# Tuning a minibinder against Plectus sambesii lysozyme

The target is lysozyme from Plectus sambesii.

Target sequence: MRSIFFCLNFMAVFYGLARAADGINGFDTVQSLTVDTIHCLKRNGYSAFIARVYVSSGNFDQVGMQNIKTANAAGLLFVDAYLFPCVDTSCPSGAQQVKSVINEMAAQRLGITRIWLDIEKYQWSGNMQSNQAFIRDMVHQAQNMSMDVGIYTSYSNWQAIVGLDWNEFRILPLWYADYDGHADFSGFRPFGGWDQAEIHQFQANFNGPCGVRMDLDWFP

Starting binder: MKKKTPEEVFEEFLKQLQEETDKFKKEMKNNSGEDEEIILSIFLKKVLLKYLRFISQLKEALK

Here is the predicted structure of the unmutated complex.
Amino acid sequence: MRSIFFCLNFMAVFYGLARAADGINGFDTVQSLTVDTIHCLKRNGYSAFIARVYVSSGNFDQVGMQNIKTANAAGLLFVDAYLFPCVDTSCPSGAQQVKSVINEMAAQRLGITRIWLDIEKYQWSGNMQSNQAFIRDMVHQAQNMSMDVGIYTSYSNWQAIVGLDWNEFRILPLWYADYDGHADFSGFRPFGGWDQAEIHQFQANFNGPCGVRMDLDWFP
Amino acid sequence: MKKKTPEEVFEEFLKQLQEETDKFKKEMKNNSGEDEEIILSIFLKKVLLKYLRFISQLKEALK
């Protein structure tokens, strides 16, 4: 009860402070980063980074894992990971891929708040039910390991891979791609049971400051 | 976006905060102390994220 009253009083103060901000500017990149580069990006207004930690060939992305370590050391405020799954018939199961990534990040003592499951075309089967089962296995494995999990996708990728009406994970955070160049949610089209998003990836392949080629992300 | 009342926005925030708190307590209980700083740091960042989202939603609901 006291902590609820404390939160309410502090929210009025933080509301005033947060109103000065136009949301959080973030980026994602597969380029190797140094501590000095991340300090430069912080000075250029970037507060969030999402690193790839697994590649579609079925291997860890050690550059991305090192980038998380570097971002943690440089004190970047928000650091997440994303898993690009291996989806052909020779790959480990979705659950095994998620398990191996979470265990490896823990072994390296990497600090992230959420893992994003990258659901985008190539190599997904033409069988939407199989694709749905694969995604379900990944999500449930992450949840069983107490890792916060979200979905990265787009309207067209969701449509093609699992169908727009598949809404089983509508309560999970959505990081959606729609390269409209606008750091807001004004262009969001509902799909998959999501009527709002958590993060908007609004530009790809941007030549960013500090020598970093990046995708641009935004959240309020 | 569907417009929520300020009360609905606040109740969702309290629920989300309780869920993060429960997860934090579980992780600390299951931890032998080695990862204590990491668990706390992640919890505080998650709370900050929920707060920022709550403020944005509250601002919209108060229009």

All structures and binding outcomes here are computed predictions, and none comes from an experiment.

## 1. Glu20→Arg + Glu27→Lys

Both changes put positive charge on the binder's first helix. In the starting design, our initial reference, Glu20 sits near the target's like-charged Asp148, and Glu27 only grazes target Ser146.

The predicted consequence is much worse binding, and the model cannot place the mutant reliably. Removing a repulsion ought to help, so the old contacts don't explain this, and neither change can be blamed individually. Both are dropped.

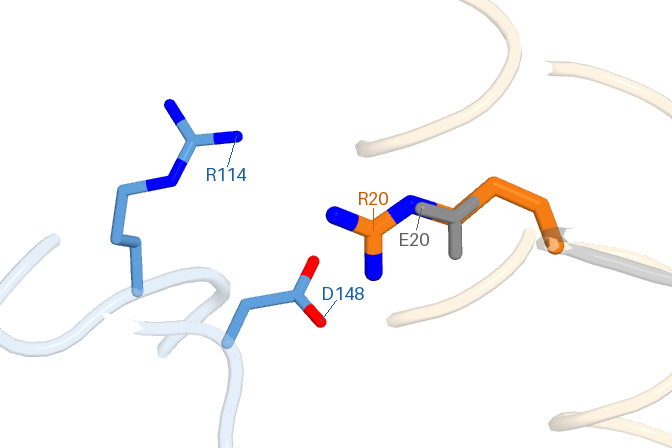
Glu20→Arg laid onto the starting pose near target Arg114 and Asp148, with the old side chain gray, the new one orange and target residues blue. The close-ups each come from a single predicted structure, whose polar contacts are dashed; some don't hold up in repeat predictions, and the text doesn't count them.

## 2. Leu49→Arg

Leu49, on the binder's second helix, packs against the target's Phe78 and Phe219.

Relative to the reference, Leu49→Arg is predicted to favor complex formation strongly. Arg49 still lies against Phe78, and it adds a salt bridge to target Asp80 and a hydrogen bond to target Thr113, despite the positive Arg114 nearby. The pose shifts, letting binder Glu34 pack on target Arg109 and binder Lys45 hydrogen-bond to target Asn72.

Arginine probably suits this mixed site because its hydrocarbon stem can cover an aromatic ring while its charged tip reaches polar partners that leucine cannot use. This mutant becomes the reference.

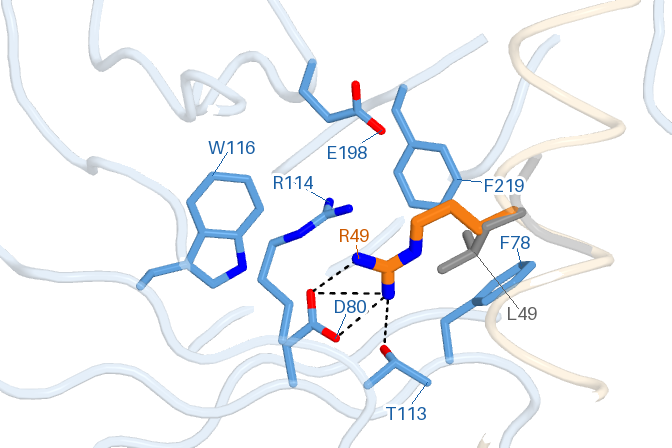
Leu49→Arg among target Phe78, Asp80, Thr113, Arg114 and Phe219.

## 3. Ile42→Phe + Arg49→Val

Binder Ile42 rests on the target loop at Gly111 and Thr113, while Arg49 engages target Phe78, Asp80 and Thr113.

With both changes in place, predicted binding falls sharply and no dependable pose emerges. Valine cannot make arginine's polar bonds, and phenylalanine may be too bulky for the loop. Either could be responsible, and the reference stands.

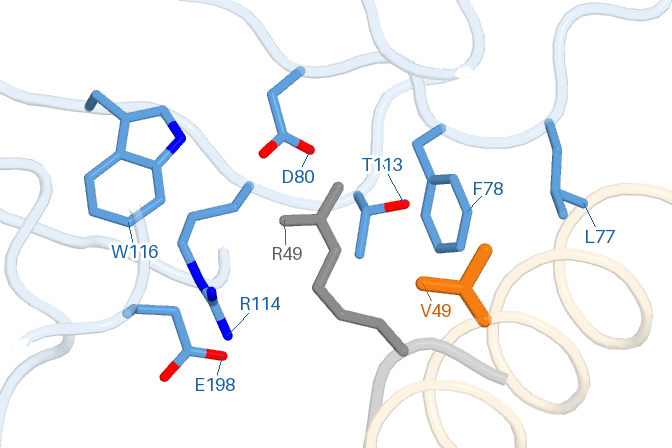
Arg49→Val beside target Phe78, Asp80, Thr113 and Arg114.

## 4. Ser56→Tyr

Ser56, late in the binder's second helix, touches Pro220, the last residue of the target sequence.

Here the modelled result is better binding. Tyr56 keeps Pro220 and also reaches target Phe185. The pose shifts again, and binder Glu34 gains a backbone hydrogen bond with target Arg109. Aromatic rings pack well against both proline and phenylalanine, so tyrosine likely covers nonpolar surface that serine leaves open. The change is carried forward.

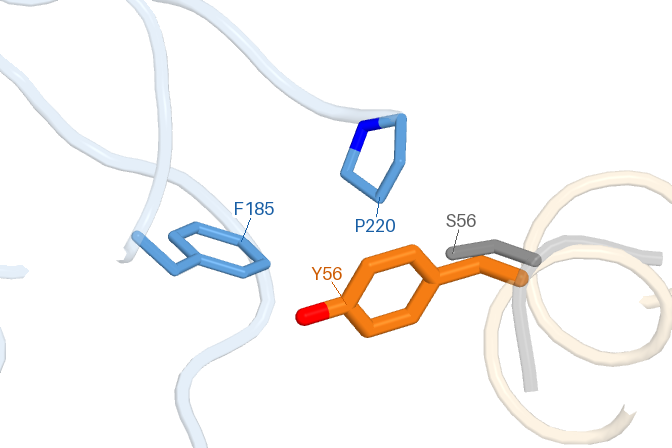
Ser56→Tyr with target Phe185 and Pro220.

## 5. Ile42→Val + Gln57→Asp

On the second helix, binder Ile42 contacts target Gly111 and Thr113, and binder Gln57 hydrogen-bonds to target Gln196.

Compared with the reference, the pair seems to favor the complex in the prediction. Val42 packs along target Gly111, Ile112 and Thr113. Asp57 has no lasting target contact, and binder Arg53 loses its packing against target Glu198.

The slightly smaller valine may seat better on the loop, but the gain cannot be assigned to one change. Both enter the reference.

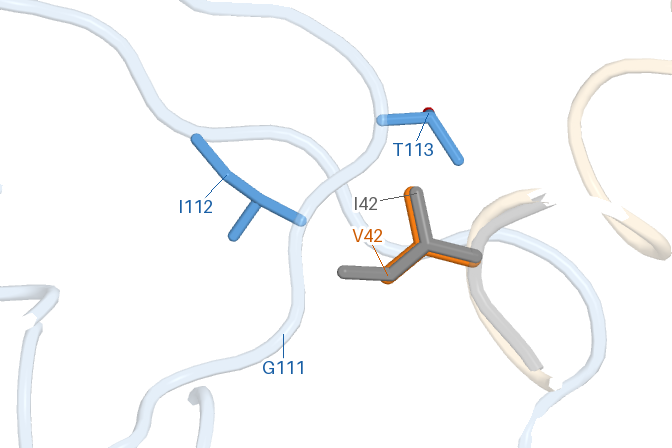
Ile42→Val against target Gly111, Ile112 and Thr113.

## 6. Lys4→Tyr

Lys4, in the binder's N-terminal loop, just brushes target Gln196.

With tyrosine there, computed binding stays level. The ring only skims target Asp195 and Gln196, while binder Met1 loses its packing on Asp195. Unlike Tyr56, this aromatic apparently finds little to settle against. Lys4 stays.

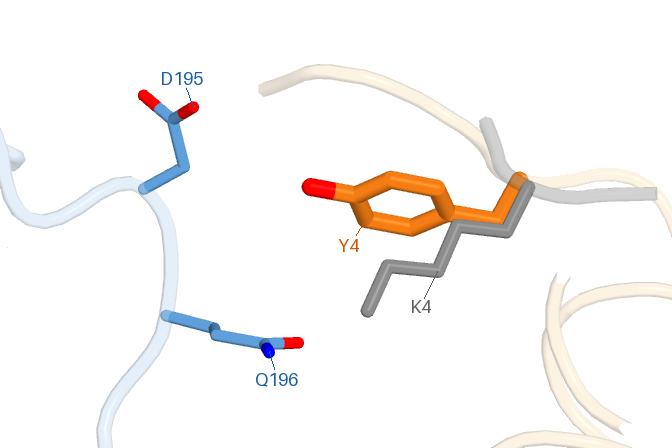
Lys4→Tyr near target Asp195 and Gln196.

## 7. Arg49→Pro + Tyr51→Gln

In the current reference, binder Arg49 packs on target Phe78 and Phe219 and bonds to Asp80 and Thr113. Binder Tyr51, on the same helix, has no consistent target contact.

The prediction for this pair is far weaker binding, with no trustworthy pose. Proline removes the salt bridge and, lacking a backbone NH, tends to disrupt a helix. That makes it the likelier cause, though Tyr51→Gln is not tested alone. Neither is kept.

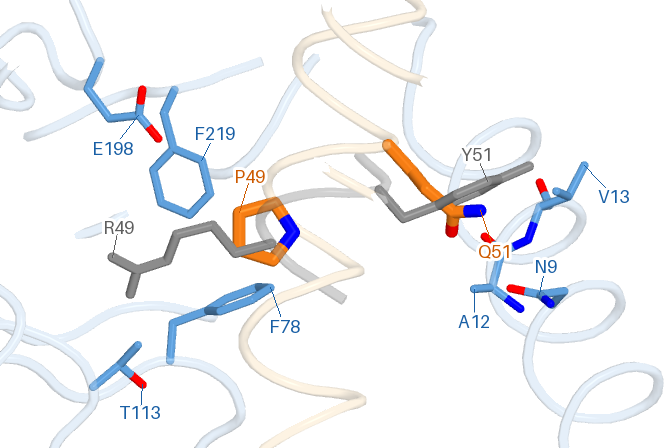
Arg49→Pro + Tyr51→Gln, with target residues including Val13, Phe78, Thr113 and Phe219.

## 8. Leu52→Phe

Binder Leu52 sits on a hydrophobic patch formed by the target's Ile24 and Phe78.

Against the reference, Leu52→Phe leaves predicted complex formation essentially unaffected. Phe52 keeps the patch and extends to target Tyr15, Gly16 and Arg19. Touching more surface brings no evident benefit, perhaps because leucine already covers the part that matters. Leu52 is retained.

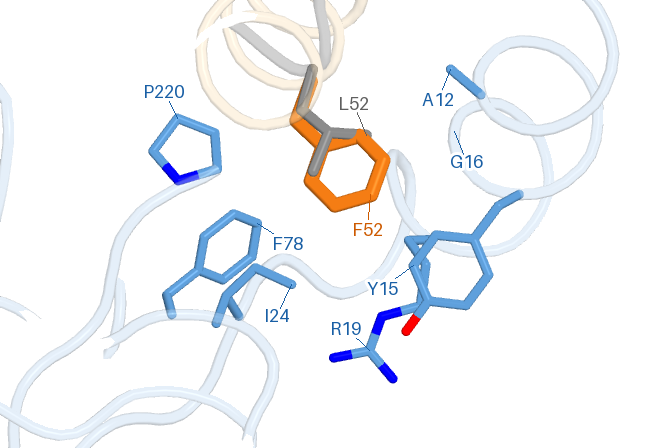
Leu52→Phe near target Tyr15, Gly16, Arg19, Ile24 and Phe78.

## 9. Phe24→Tyr + Leu52→Phe

Binder Phe24, on the first helix, makes no regular contact with the target, while Leu52 covers target Ile24 and Phe78.

With the two aromatics substituted, modelled binding holds steady. Tyr24 stays off the target, and this time Phe52 packs only on Ile24 and Phe78, suggesting that its wider contacts in the previous mutant are incidental. The reference is unchanged.

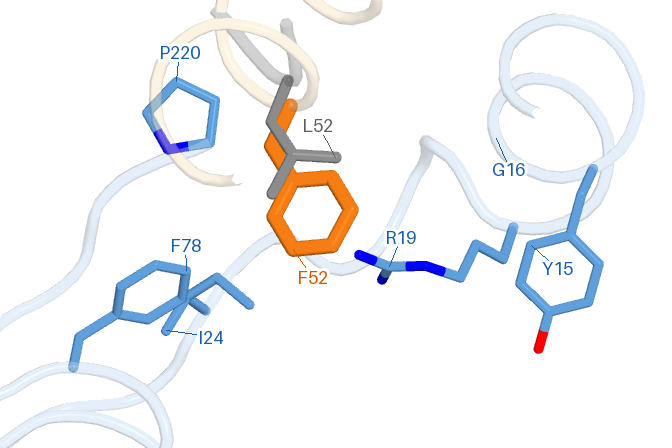
Leu52→Phe in the double mutant, with target Tyr15, Arg19, Ile24 and Phe78.

## 10. Glu37→Asp

Glu37, early in the binder's second helix, has no stable partner on the target.

Shortening it has no clear consequence for predicted binding. Asp37 likewise finds no partner, and a new contact between binder Tyr51 and target Leu17 brings no apparent gain. Glu37 remains.

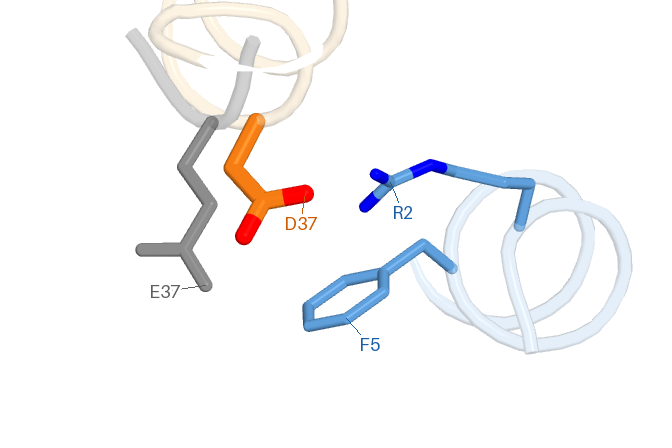
Glu37→Asp with target Arg2 and Phe5.

## 11. Val42→Ala

Binder Val42 packs along the target loop of Gly111, Ile112 and Thr113.

Relative to the reference, Val42→Ala is expected to disfavor binding. Alanine makes only glancing contact with Ile112 and Thr113, and binder Lys45 loses its hydrogen bond to target Asn72.

This single change shows that position 42 matters in the model. A lone methyl group is probably too small to fill the space that valine or isoleucine occupies. Val42 stays.

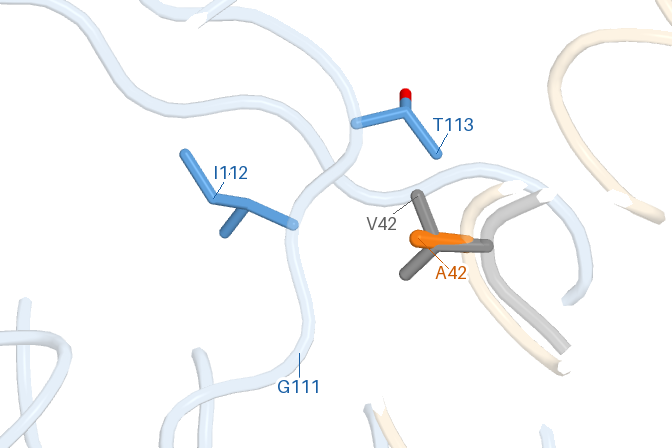
Val42→Ala facing target Gly111, Ile112 and Thr113.

## 12. Lys29→Glu

Lys29, late in the binder's first helix, does not engage the target.

With its charge reversed, predicted binding stays about the same. Glu29 is also out of contact, presumably too distant for its charge to matter. The change is not adopted.

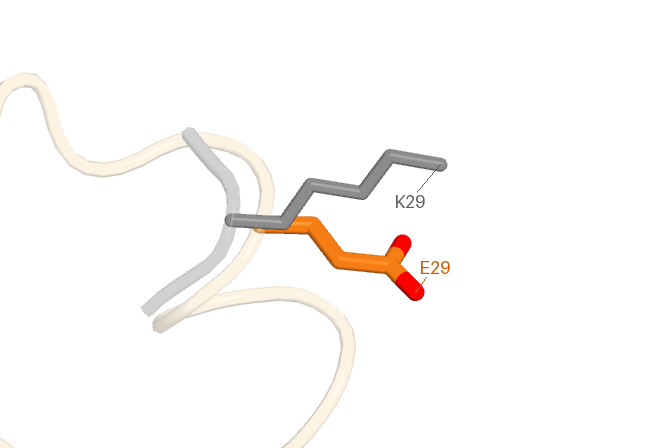
Lys29→Glu, with no target residue close enough to draw.

## 13. Asn31→Ser

Asn31 lies in the loop joining the binder's helices and has no persistent target contact.

The computed outcome is that binding holds. Ser31 stays clear of the target too, as one might expect when exchanging small polar residues away from the interface. Asn31 is kept.

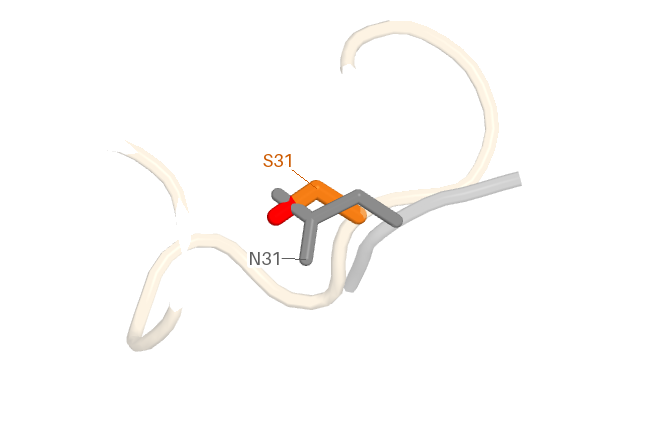
Asn31→Ser, with no target residue within drawing range.

## 14. Phe24→Tyr

This mutant changes binder Phe24 alone, a first-helix residue with no regular target contact.

Next to the reference, it appears neutral for predicted complex formation. The added hydroxyl finds no target partner. Binder Met1 loses its packing on target Asp195, as in mutant 6, again without evident cost, so that contact looks dispensable. The reference stands.

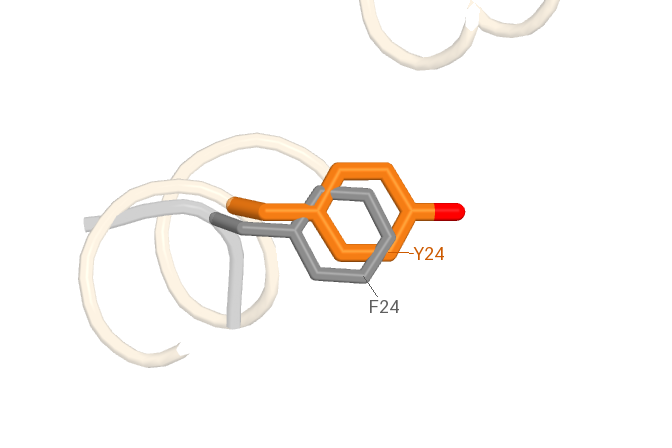
Phe24→Tyr, with no target residue near enough to show.

## 15. Glu36→Asp + Leu52→Phe

Binder Glu36, at the start of the second helix, has no settled target contact, and Leu52 packs on target Ile24 and Phe78.

With this pair in place, expected binding is level. Asp36 gains no partner, while Phe52 holds the usual patch and adds target Gly16. Across the Phe52 mutants, Ile24 and Phe78 are the constant partners, which suggests that either hydrophobic side chain serves. Neither change is carried forward.

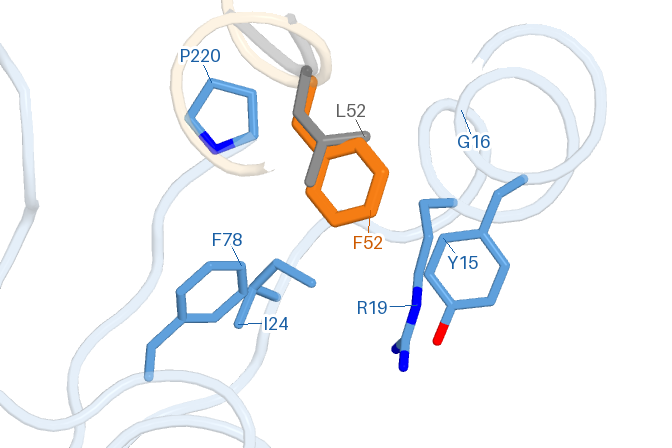
Leu52→Phe in the Asp36 mutant, with target Gly16, Ile24 and Phe78 among the residues shown.

## 16. Lys50→Gln

Lys50, on the binder's second helix, sits close to the target's Arg114, which is also positive.

Neutralizing it makes no real difference to modelled binding. Gln50 removes the like-charge pairing but forms no lasting contact of its own. The repulsion may be mild, since a flexible lysine can turn toward water. Lys50 remains.

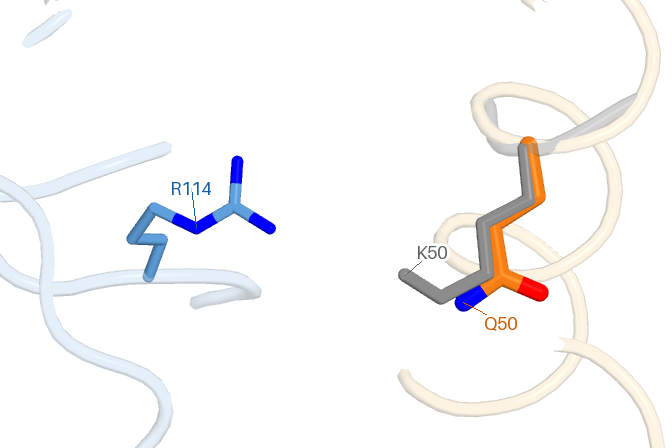
Lys50→Gln near target Arg114.

## 17. Asp35→Ser

Asp35, in the binder's connecting loop, forms a salt bridge with target Arg109.

Relative to the reference, Asp35→Ser seems to leave predicted binding unaffected, even though serine gives up the bridge and hardly reaches Arg109. A salt bridge at an interface edge competes with water and may be worth little, in contrast to the gain seen with Arg49. The reference keeps Asp35.

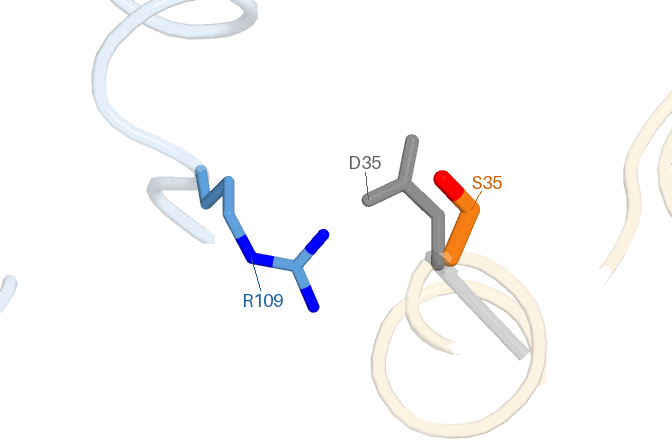
Asp35→Ser beside target Arg109.

## 18. Glu34→Asp

Glu34, in the same binder loop, makes a backbone hydrogen bond with target Arg109.

With aspartate in place, computed binding stays level. The hydrogen bond survives, so it apparently does not depend on side-chain length, and binder Leu48 picks up target Tyr15 without a clear benefit. The change is not kept.

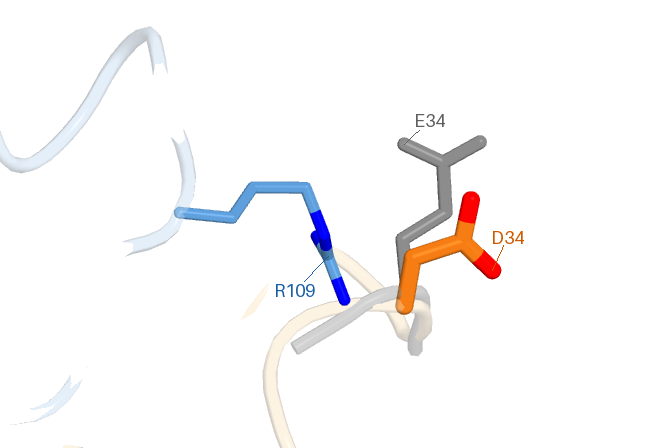
Glu34→Asp next to target Arg109.

## What this target wants

The best design is mutant 5, which carries Ile42→Val + Leu49→Arg + Ser56→Tyr + Gln57→Asp. It has a confidently modelled interface and is predicted to bind far better than the start.

Final binder: MKKKTPEEVFEEFLKQLQEETDKFKKEMKNNSGEDEEIILSVFLKKVLRKYLRFIYDLKEALK

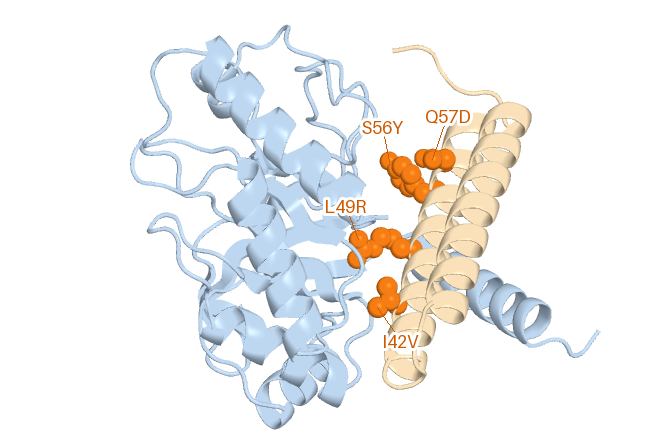
The final complex, with the target pale blue, the binder pale orange and side chains that differ from the start as orange spheres.

The predictions favor an interface carried by the binder's second helix. Position 49 gives the largest gain, with an arginine that packs on target Phe78 and Phe219 while bonding to Asp80 and Thr113. Position 56 prefers tyrosine to serine, against target Phe185 and Pro220. Position 42 suits a medium, branched hydrophobic residue on the target's Gly111–Thr113 loop, though valine's edge over isoleucine cannot be separated from Gln57→Asp. Position 52 accepts leucine or phenylalanine over target Ile24 and Phe78.

Several other binder residues make contacts but are never varied, so their importance is untested. Leu48 packs on target Leu77 and Phe78, Lys45 bonds to Asn72, Lys23 and Lys46 pair with Asp148, and Arg53 engages Gln196, Ala197 and Glu198.

The predictions argue against shrinking position 42 to alanine. They also disfavor replacing Arg49 with valine or proline, and making positions 20 and 27 positive, although those results all come from double mutants. The changes tried at the binder's N-terminus, in its connecting loop and at Lys50 offer no predicted gain. What the model rewards most is a side chain on the second helix that matches both the shape and the chemistry of the target surface beneath it.